Designing a minibinder for a beta-ketoacyl synthase domain

The target was the N-terminal domain of a beta-ketoacyl synthase from Desulfobulbales.

Target sequence: MVDYLENFRSMAKKAACIADNPAAEIVELLGGRLPSRWGRMPLLSRAMIVETGAVLKSHGLMKNGTRLCDNGMTVGLVGATRFGSMQTDLAFKKSMTLGPGLASPALFGYTLPNTPLAEAAVIFGLTGPVYAIYHDGDNLHERARLEAESLLDAFANLDWVLACVFDHYPGEDEPENIFVNLTVSSR

Starting binder: MIVISIFYPKDADDEDSYIRAKIEKDDDGEISLEVDSQGISDEEVEDFIDNLGKYLIERLKES

Here is the predicted structure of the unmutated complex.
């Protein structure tokens, strides 16, 4: 079992995989071409994409460059996070005091910690539920796994759900401040 | 306090069509749902709310 802080050291060791010009193996994993927005993406989004692709391939769910929806699979991605986008969260909570349904749509987009998950979902064709849970407890991995298992129990059309723990520790956008850990849940 | 943040892509081929939602249980136990969508019909948004949305709200009530 990996200490929460050790997750950041693990991603720092993989920094080359999420660089501006990653190795050919990473490019092939993504279909032979980096996403057009790659250079503008926060490192957390790059890490989510790479780690999702790697986990899908290692479990035999994906060939390089294929999308799971194109193979008739409905796959979800659920993540647990401690820090998310805290500054944007505070602004969104302030906008919510104006009343339900009056919250700013622009701020709404910035407060969603599942943006990295959504980026991976688009690339790999994950058309099941894609969402993130803020959780300030100690067992983020267990929370994400339980959510994935509950989804599979509740929705018969889901073939697989990826369970993810991820974070961007407050600070600069650097590999040592981010991590992504994924596992696959099935029935 | 639990905050669930959702981005639900409609179709991998249509990146501009999605549902975004935030479901929050505050410290008083009050549950709120905020939904925003782009390129999605009202019927599909209603299906989202009636299925995944209701599921997540029920999960928060059990927490």
């Amino acid at each position: 079992m990996v200490d929460y802080l050790e997750n950041f050291r693990s991603m720092a060791k993989k920094a080359a995989c999420i660089a501006d010009n990653p190795a050919a193996e990473i490019v092939e994993l993504l279909g032979g071409r980096l996403p057009s927005r790659w250079g503008r993406m926060p490192l957390l989004s790059r890490a989510m994409i790479v780690e999702t692709g790697a986990v899908l391939k290692s479990h035999g769910l994906m060939k390089n460059g294929t999308r799971l929806c194109d193979n008739g699979m409905t796959v979800g991605l659920v993540g647990a996070t401690r820090f998310g986008s805290m500054q944007t969260d505070l602004a969104f909570k302030k906008s919510m005091t104006l009343g339900p349904g009056l919250a700013s749509p622009a701020l709404f987009g910035y407060t969603l910690p599942n943006t990295p998950l959504a980026e991976a979902a688009v690339i790999f064709g994950l058309t099941g539920p894609v969402y993130a849970i803020y959780h300030d407890g100690d067992n983020l991995h267990e929370r994400a796994r339980l959510e994935a298992e509950s989804l599979l129990d509740a929705f018969a059309n889901l073939d697989w759900v990826l369970a993810c723990v991820f974070d961007h520790y407050p600070g600069e956008d650097e590999p040592e401040n981010i991590f992504v850990n994924l596992t696959v849940s099935s029935r | 306090m639990i905050v669930i943040s959702i981005f639900y892509p409609k179709d991998a081929d249509d990146e501009d069509s999605y549902i975004r939602a935030k479901i929050e249980k505050d410290d008083d136990g009050e549950i709120s749902l905020e939904v925003d969508s782009q390129g999605i019909s009202d019927e599909e948004v209603e299906d989202f709310i009636d299925n995944l949305g209701k599921y997540l709200i029920e999960r928060l009530k059990e927490s």

All structures and binding effects here are model predictions, and none was measured in an experiment.

The first mutant changed I to L at position 2, V to R at position 3 and L to G at position 56, which was predicted to make it a weaker binder than the starting design. On the binder's first strand, position 2 still only grazed the target, and R3 kept valine's backbone hydrogen bond and packing with target Y134. In the binder's helix, glycine lost leucine's packing against target Y131. That was a plausible cost, though the mutations were not separated, and the starting design stayed.

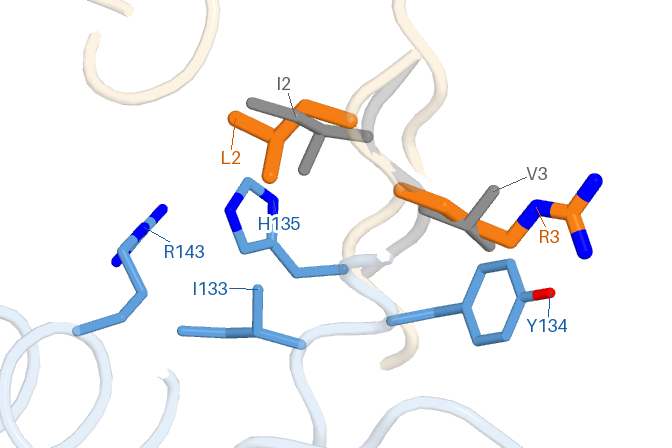
V to R at position 3 and I to L at position 2 near target I133, Y134 and R143, with old side chains gray, new ones orange and target residues blue. Each close-up shows one of several predicted models, with close polar atoms joined by dashes; the text follows the consensus of the predictions, so the two can differ.

Carrying V to I at position 3, P to Q at position 9 and S to E at position 63, the binder was predicted to attach more firmly. Its I3 kept the contacts with target Y134, Q9 brushed target V122, and E63, at the end of the chain, gained a salt bridge to target R143 despite lying near the like-charged E147. Any of these could have helped, and all three went into the best design so far.

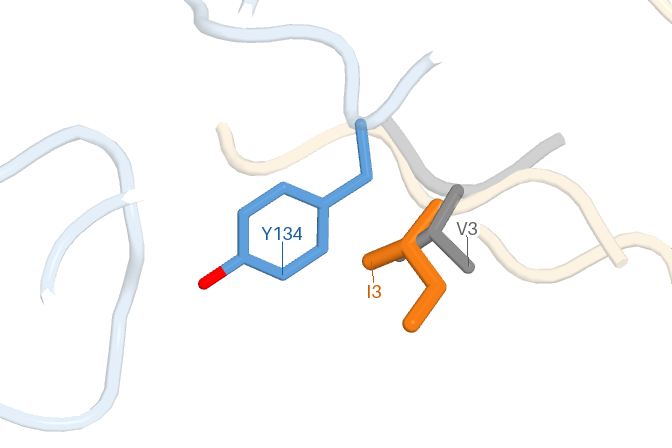
V to I at position 3, beside target Y134.

My read on S to Y at position 5 with R to N at position 59: probably no real difference in predicted affinity. Tyrosine kept the backbone pairing with target A132 but lost serine's hydrogen bond to target N114. In the helix, asparagine gave up arginine's salt bridge to target E147 and hydrogen bond to S150, while escaping the positive charge of R143. Gains and losses may have cancelled, and neither mutation was kept.

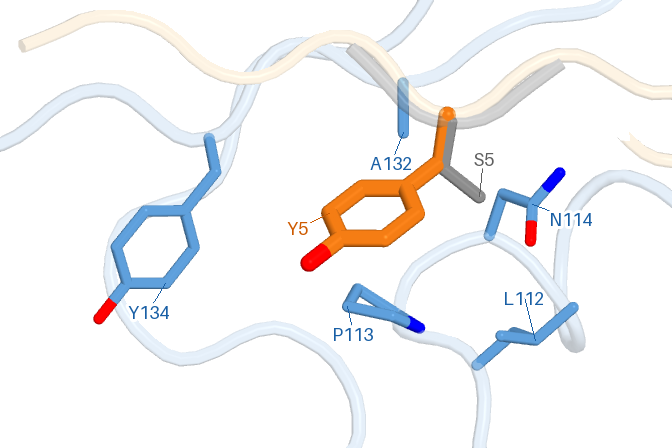
S to Y at position 5, near target P113, N114, A132 and Y134.

If I had to sum up the prediction for Y to F at position 55 in a word, it would be worse. This helix residue still packed against target S150, L151, A154 and F155, but without its hydroxyl it lost the hydrogen bonds to S150 and the L151 backbone. The site seemed to reward a polar tip on the ring, so tyrosine stayed.

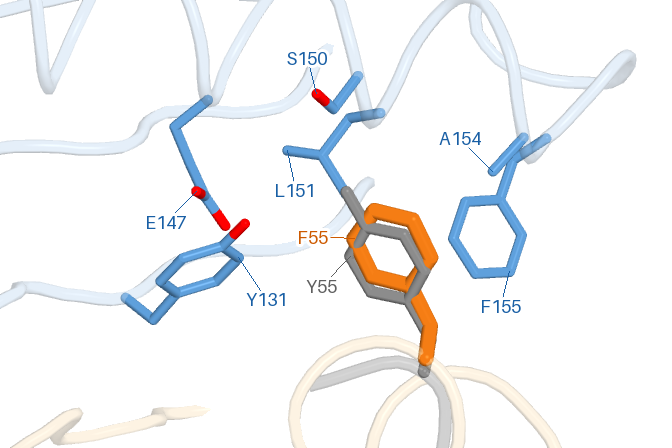
Y to F at position 55, with target S150, L151, A154 and F155.

With F to L at position 7 and L to A at position 52, the modelled grip on the target loosened sharply. Binder F7 had rested against target A118, V122 and V130, and binder L52 against target P129 and F155. With both side chains smaller, the binder could not be placed reliably. Lost hydrophobic packing was a likely cause, though the blame could not be divided, and both mutations were dropped.

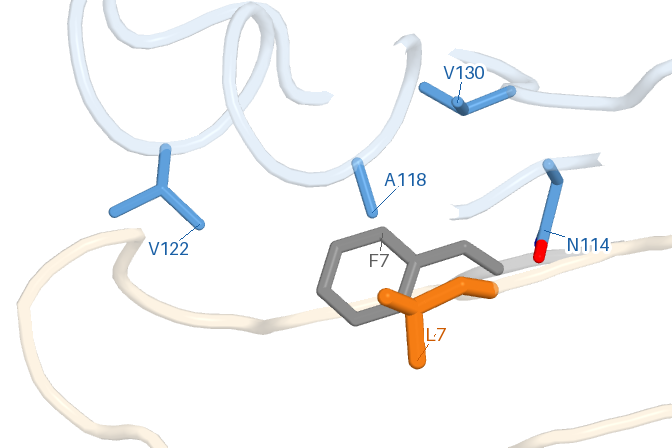
F to L at position 7, laid onto the earlier design's pose near target A118, V122 and V130.

Changing E to N at position 30 left predicted binding on par with the best design so far. Neither side chain made lasting contact with the target from this spot on the binder's third strand, which likely explained the indifference. Glutamate stayed.

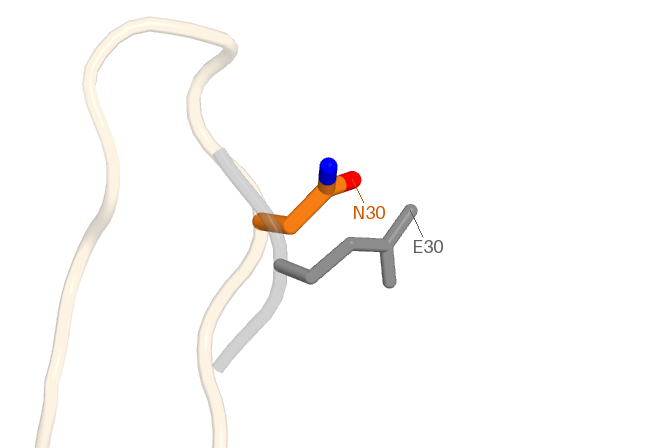
E to N at position 30, with no target residue close enough to draw.

Carrying I to R at position 4, the binder was expected to attach far less firmly. Isoleucine had packed against target Y131 and I133. Arginine kept I133, lost Y131 and brought a positive charge close to target R143. It probably both spoiled a hydrophobic fit and added repulsion, and it was discarded.

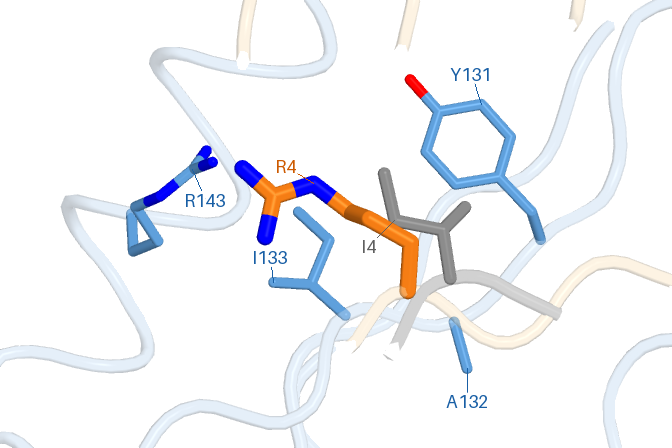
I to R at position 4, near target Y131, I133 and R143.

My read on R to H at position 59: probably a loss in predicted affinity. Histidine replaced the salt bridge to target E147 with a hydrogen bond and no longer bonded to target S150. Arginine's reach and charge may have suited this spot, and it stayed. Still, asparagine had been tolerated alongside Y5, so the salt bridge did not look indispensable.

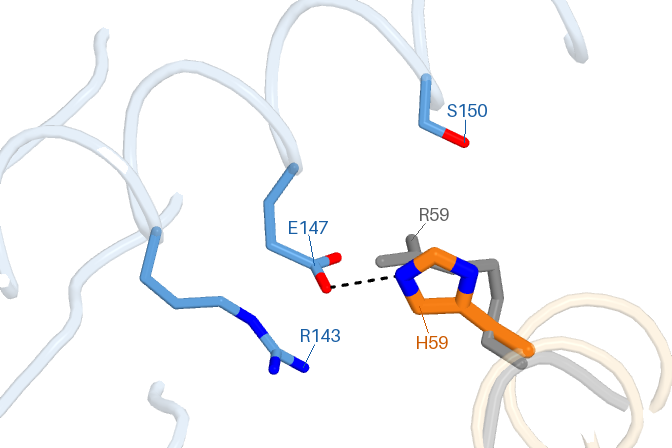
R to H at position 59, near target R143, E147 and S150.

The computed verdict on Y to L at position 55, in brief, was much worse. Leucine lost tyrosine's hydrogen bonds and its packing on target S150, L151 and A154, keeping only F155, and the binder shifted on the target. Set beside the smaller loss with phenylalanine, this suggested that the ring mattered as well as the hydroxyl. Tyrosine stayed.

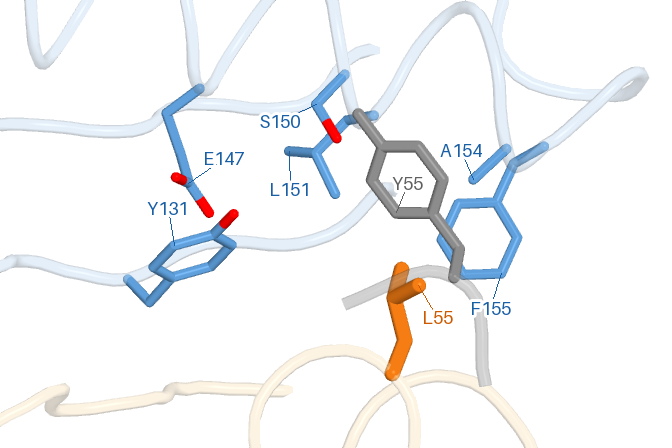
Y to L at position 55, with target S150, L151, A154 and F155.

With D to A at position 13 and R to K at position 20, the predicted grip neither tightened nor loosened. The loop salt bridge from binder D13 to target R67 disappeared, as did the packing of binder R20, on the second strand, against target L112. Binder S5 gained a backbone hydrogen bond to target N114. The lost contacts seemed to be minor or compensated, and neither mutation was adopted.

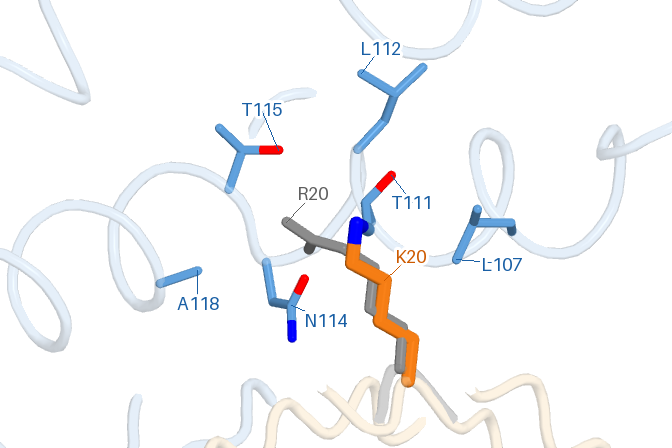
R to K at position 20, near target T111 and L112.

Changing Q to I at position 9 was predicted to make the binder superior to the best design so far. Glutamine had only skimmed target V122, whereas isoleucine packed against it. Binder F7 also gained contact with target A121, and binder A12 with target R67. A nonpolar side chain likely suited this greasy face of a target helix, and I9 was carried forward.

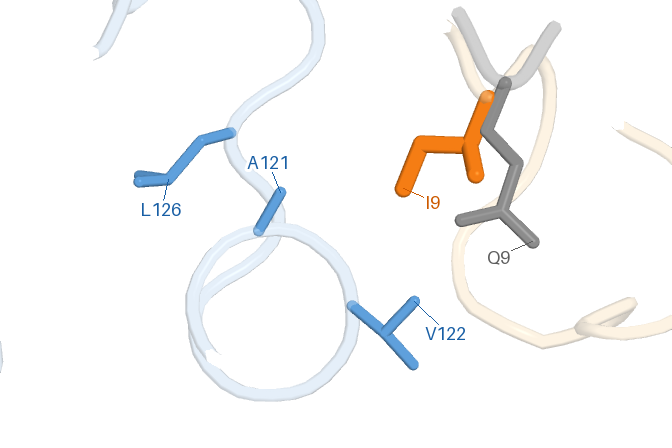
Q to I at position 9, beside target A121 and V122.

Carrying L to Q at position 52, the binder was predicted to hold on less firmly. Glutamine still touched target P129 but lost F155, and binder Y55 lost a hydrogen bond to the backbone of target S150. A polar amide was probably a poor match for this nonpolar patch, so leucine remained.

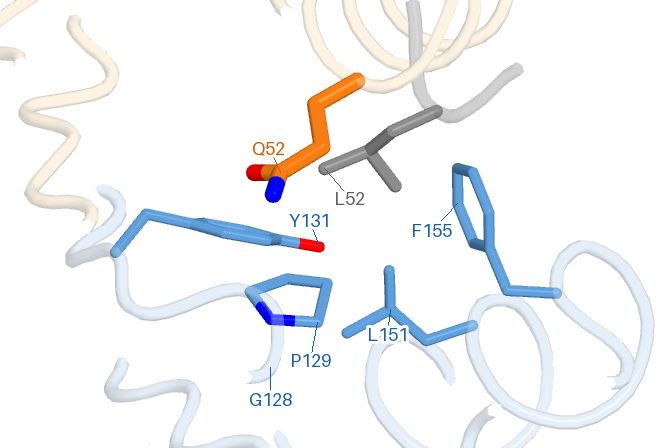
L to Q at position 52, near target P129 and F155.

My read on I to V at position 6, I to Q at position 9 and L to Q at position 52 together: probably a drop in predicted affinity. Binder V6 still packed on target Y131 and added a backbone hydrogen bond to N114, but the glutamines gave up packing on target V122 and F155. Each had already fared worse than the residue it replaced, so valine's own effect was unclear. Nothing was kept.

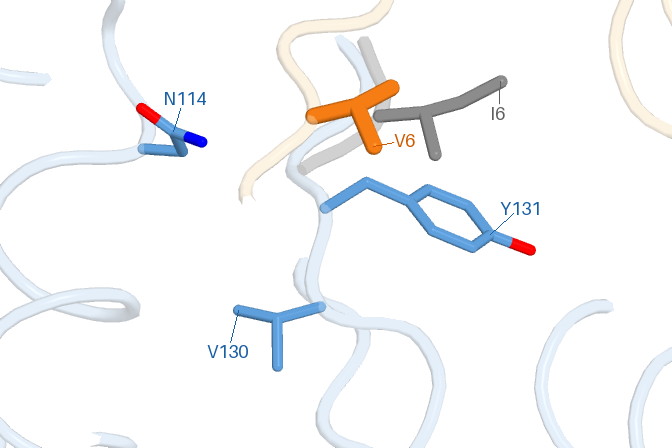
I to V at position 6, near target N114, V130 and Y131.

In a word, the prediction for I to Y at position 6 was worse. Tyrosine also packed on target Y131, but the binder shifted. Binder F7 lost target A121 and V122, while I9, A12 and R59 picked up other contacts. The ring may have been too bulky for the original arrangement, and isoleucine stayed.

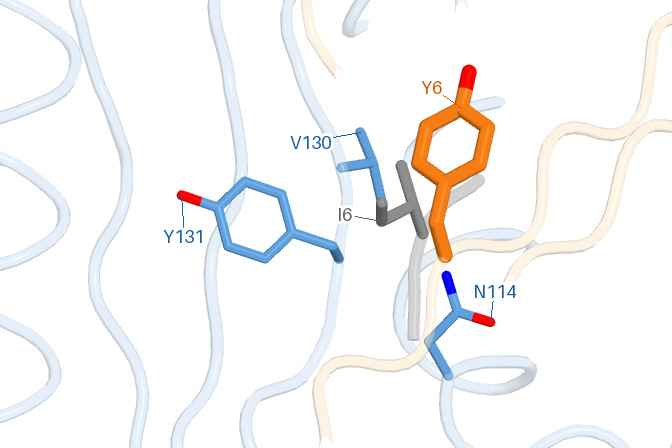
I to Y at position 6, near target N114, V130 and Y131.

With A to V at position 12 and R to G at position 20, the modelled grip tightened. In the binder's loop, valine packed on target C69 as well as the R67 that alanine had touched. Glycine gave up target L112, while binder F7 lost target A121 and binder I9 lost target V122. Valine's extra bulk may have helped, but it was not tested alone. Both mutations were carried forward.

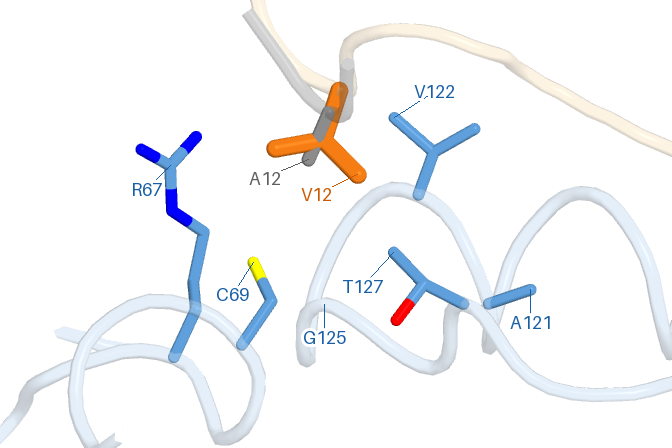
A to V at position 12, near target R67 and C69.

Changing S to E at position 5 was predicted to improve binding over the best design so far. Glutamate kept the backbone pairing with target A132 and also reached target Y134, packing against it and forming a hydrogen bond. Its length and hydrogen-bond-accepting tip likely made the difference, and E5 was kept.

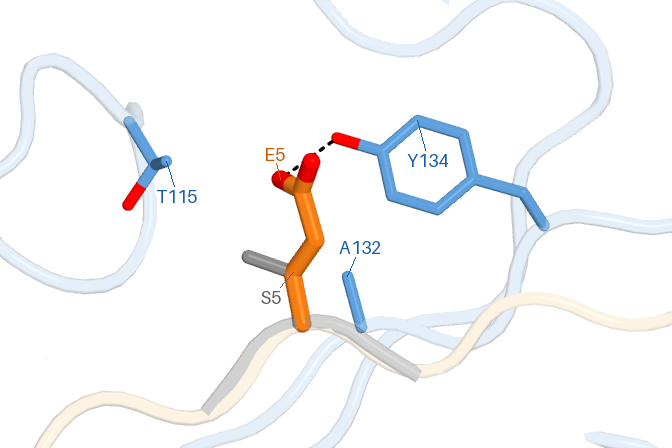
S to E at position 5, with target A132 and Y134.

Carrying V to P at position 12, the binder was expected to attach less firmly. Proline kept target R67 and C69 and added V122, which binder I9 also regained, so the contacts did not explain the loss. Its rigid ring may have strained the loop. Valine stayed.

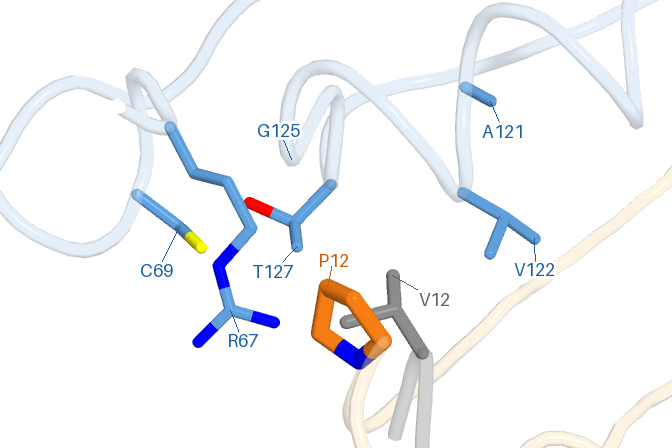
V to P at position 12, near target R67, C69 and V122.

My read on I to R at position 3: probably a loss in predicted affinity. Both residues packed on target Y134 and hydrogen-bonded to its backbone, leaving no explanation in the contacts. Isoleucine's branched side chain may simply have favored the strand shape more, and it was retained.

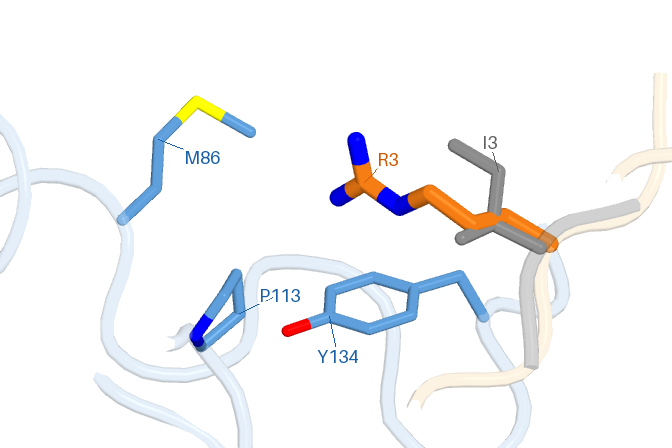
I to R at position 3, near target P113 and Y134.

The best design overall differed from the start at I3, E5, I9, V12, G20 and E63. It was predicted to bind far better, with a confidently modelled interface.

Final binder: MIIIEIFYIKDVDDEDSYIGAKIEKDDDGEISLEVDSQGISDEEVEDFIDNLGKYLIERLKEE

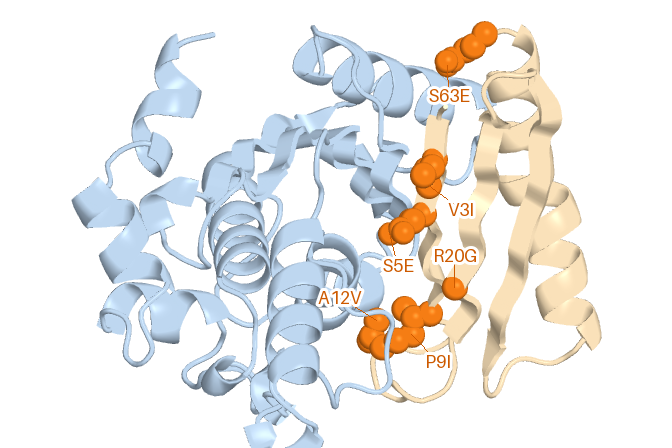
The final complex, with the target pale blue, the binder pale orange and side chains that differ from the start as orange spheres.

For this target, the predictions favored a binder strand pairing its backbone at positions 3, 5 and 7 with target Y134, A132 and V130. Isoleucine suited positions 3, 4 and 6, glutamate at 5 reached target Y134, and phenylalanine at 7 lay against a hydrophobic patch around target A118 and V122. Isoleucine beat glutamine at 9, although its contact did not persist, and valine beat proline at 12.

In the binder's helix, the predictions favored leucine at 52 against target P129 and F155 and, especially, tyrosine at 55, with both its ring and its hydroxyl. Leucine at 56 covered target Y131, and R59 and E63 paired with target E147 and R143, though the evidence for these was less direct. Positions 13, 20 and 30 looked forgiving. The changes to avoid were arginine at 3 or 4, a bulky ring at 6, glutamine at 52, histidine at 59, shrinking 7 and 52 together, and trading away the tyrosine at 55.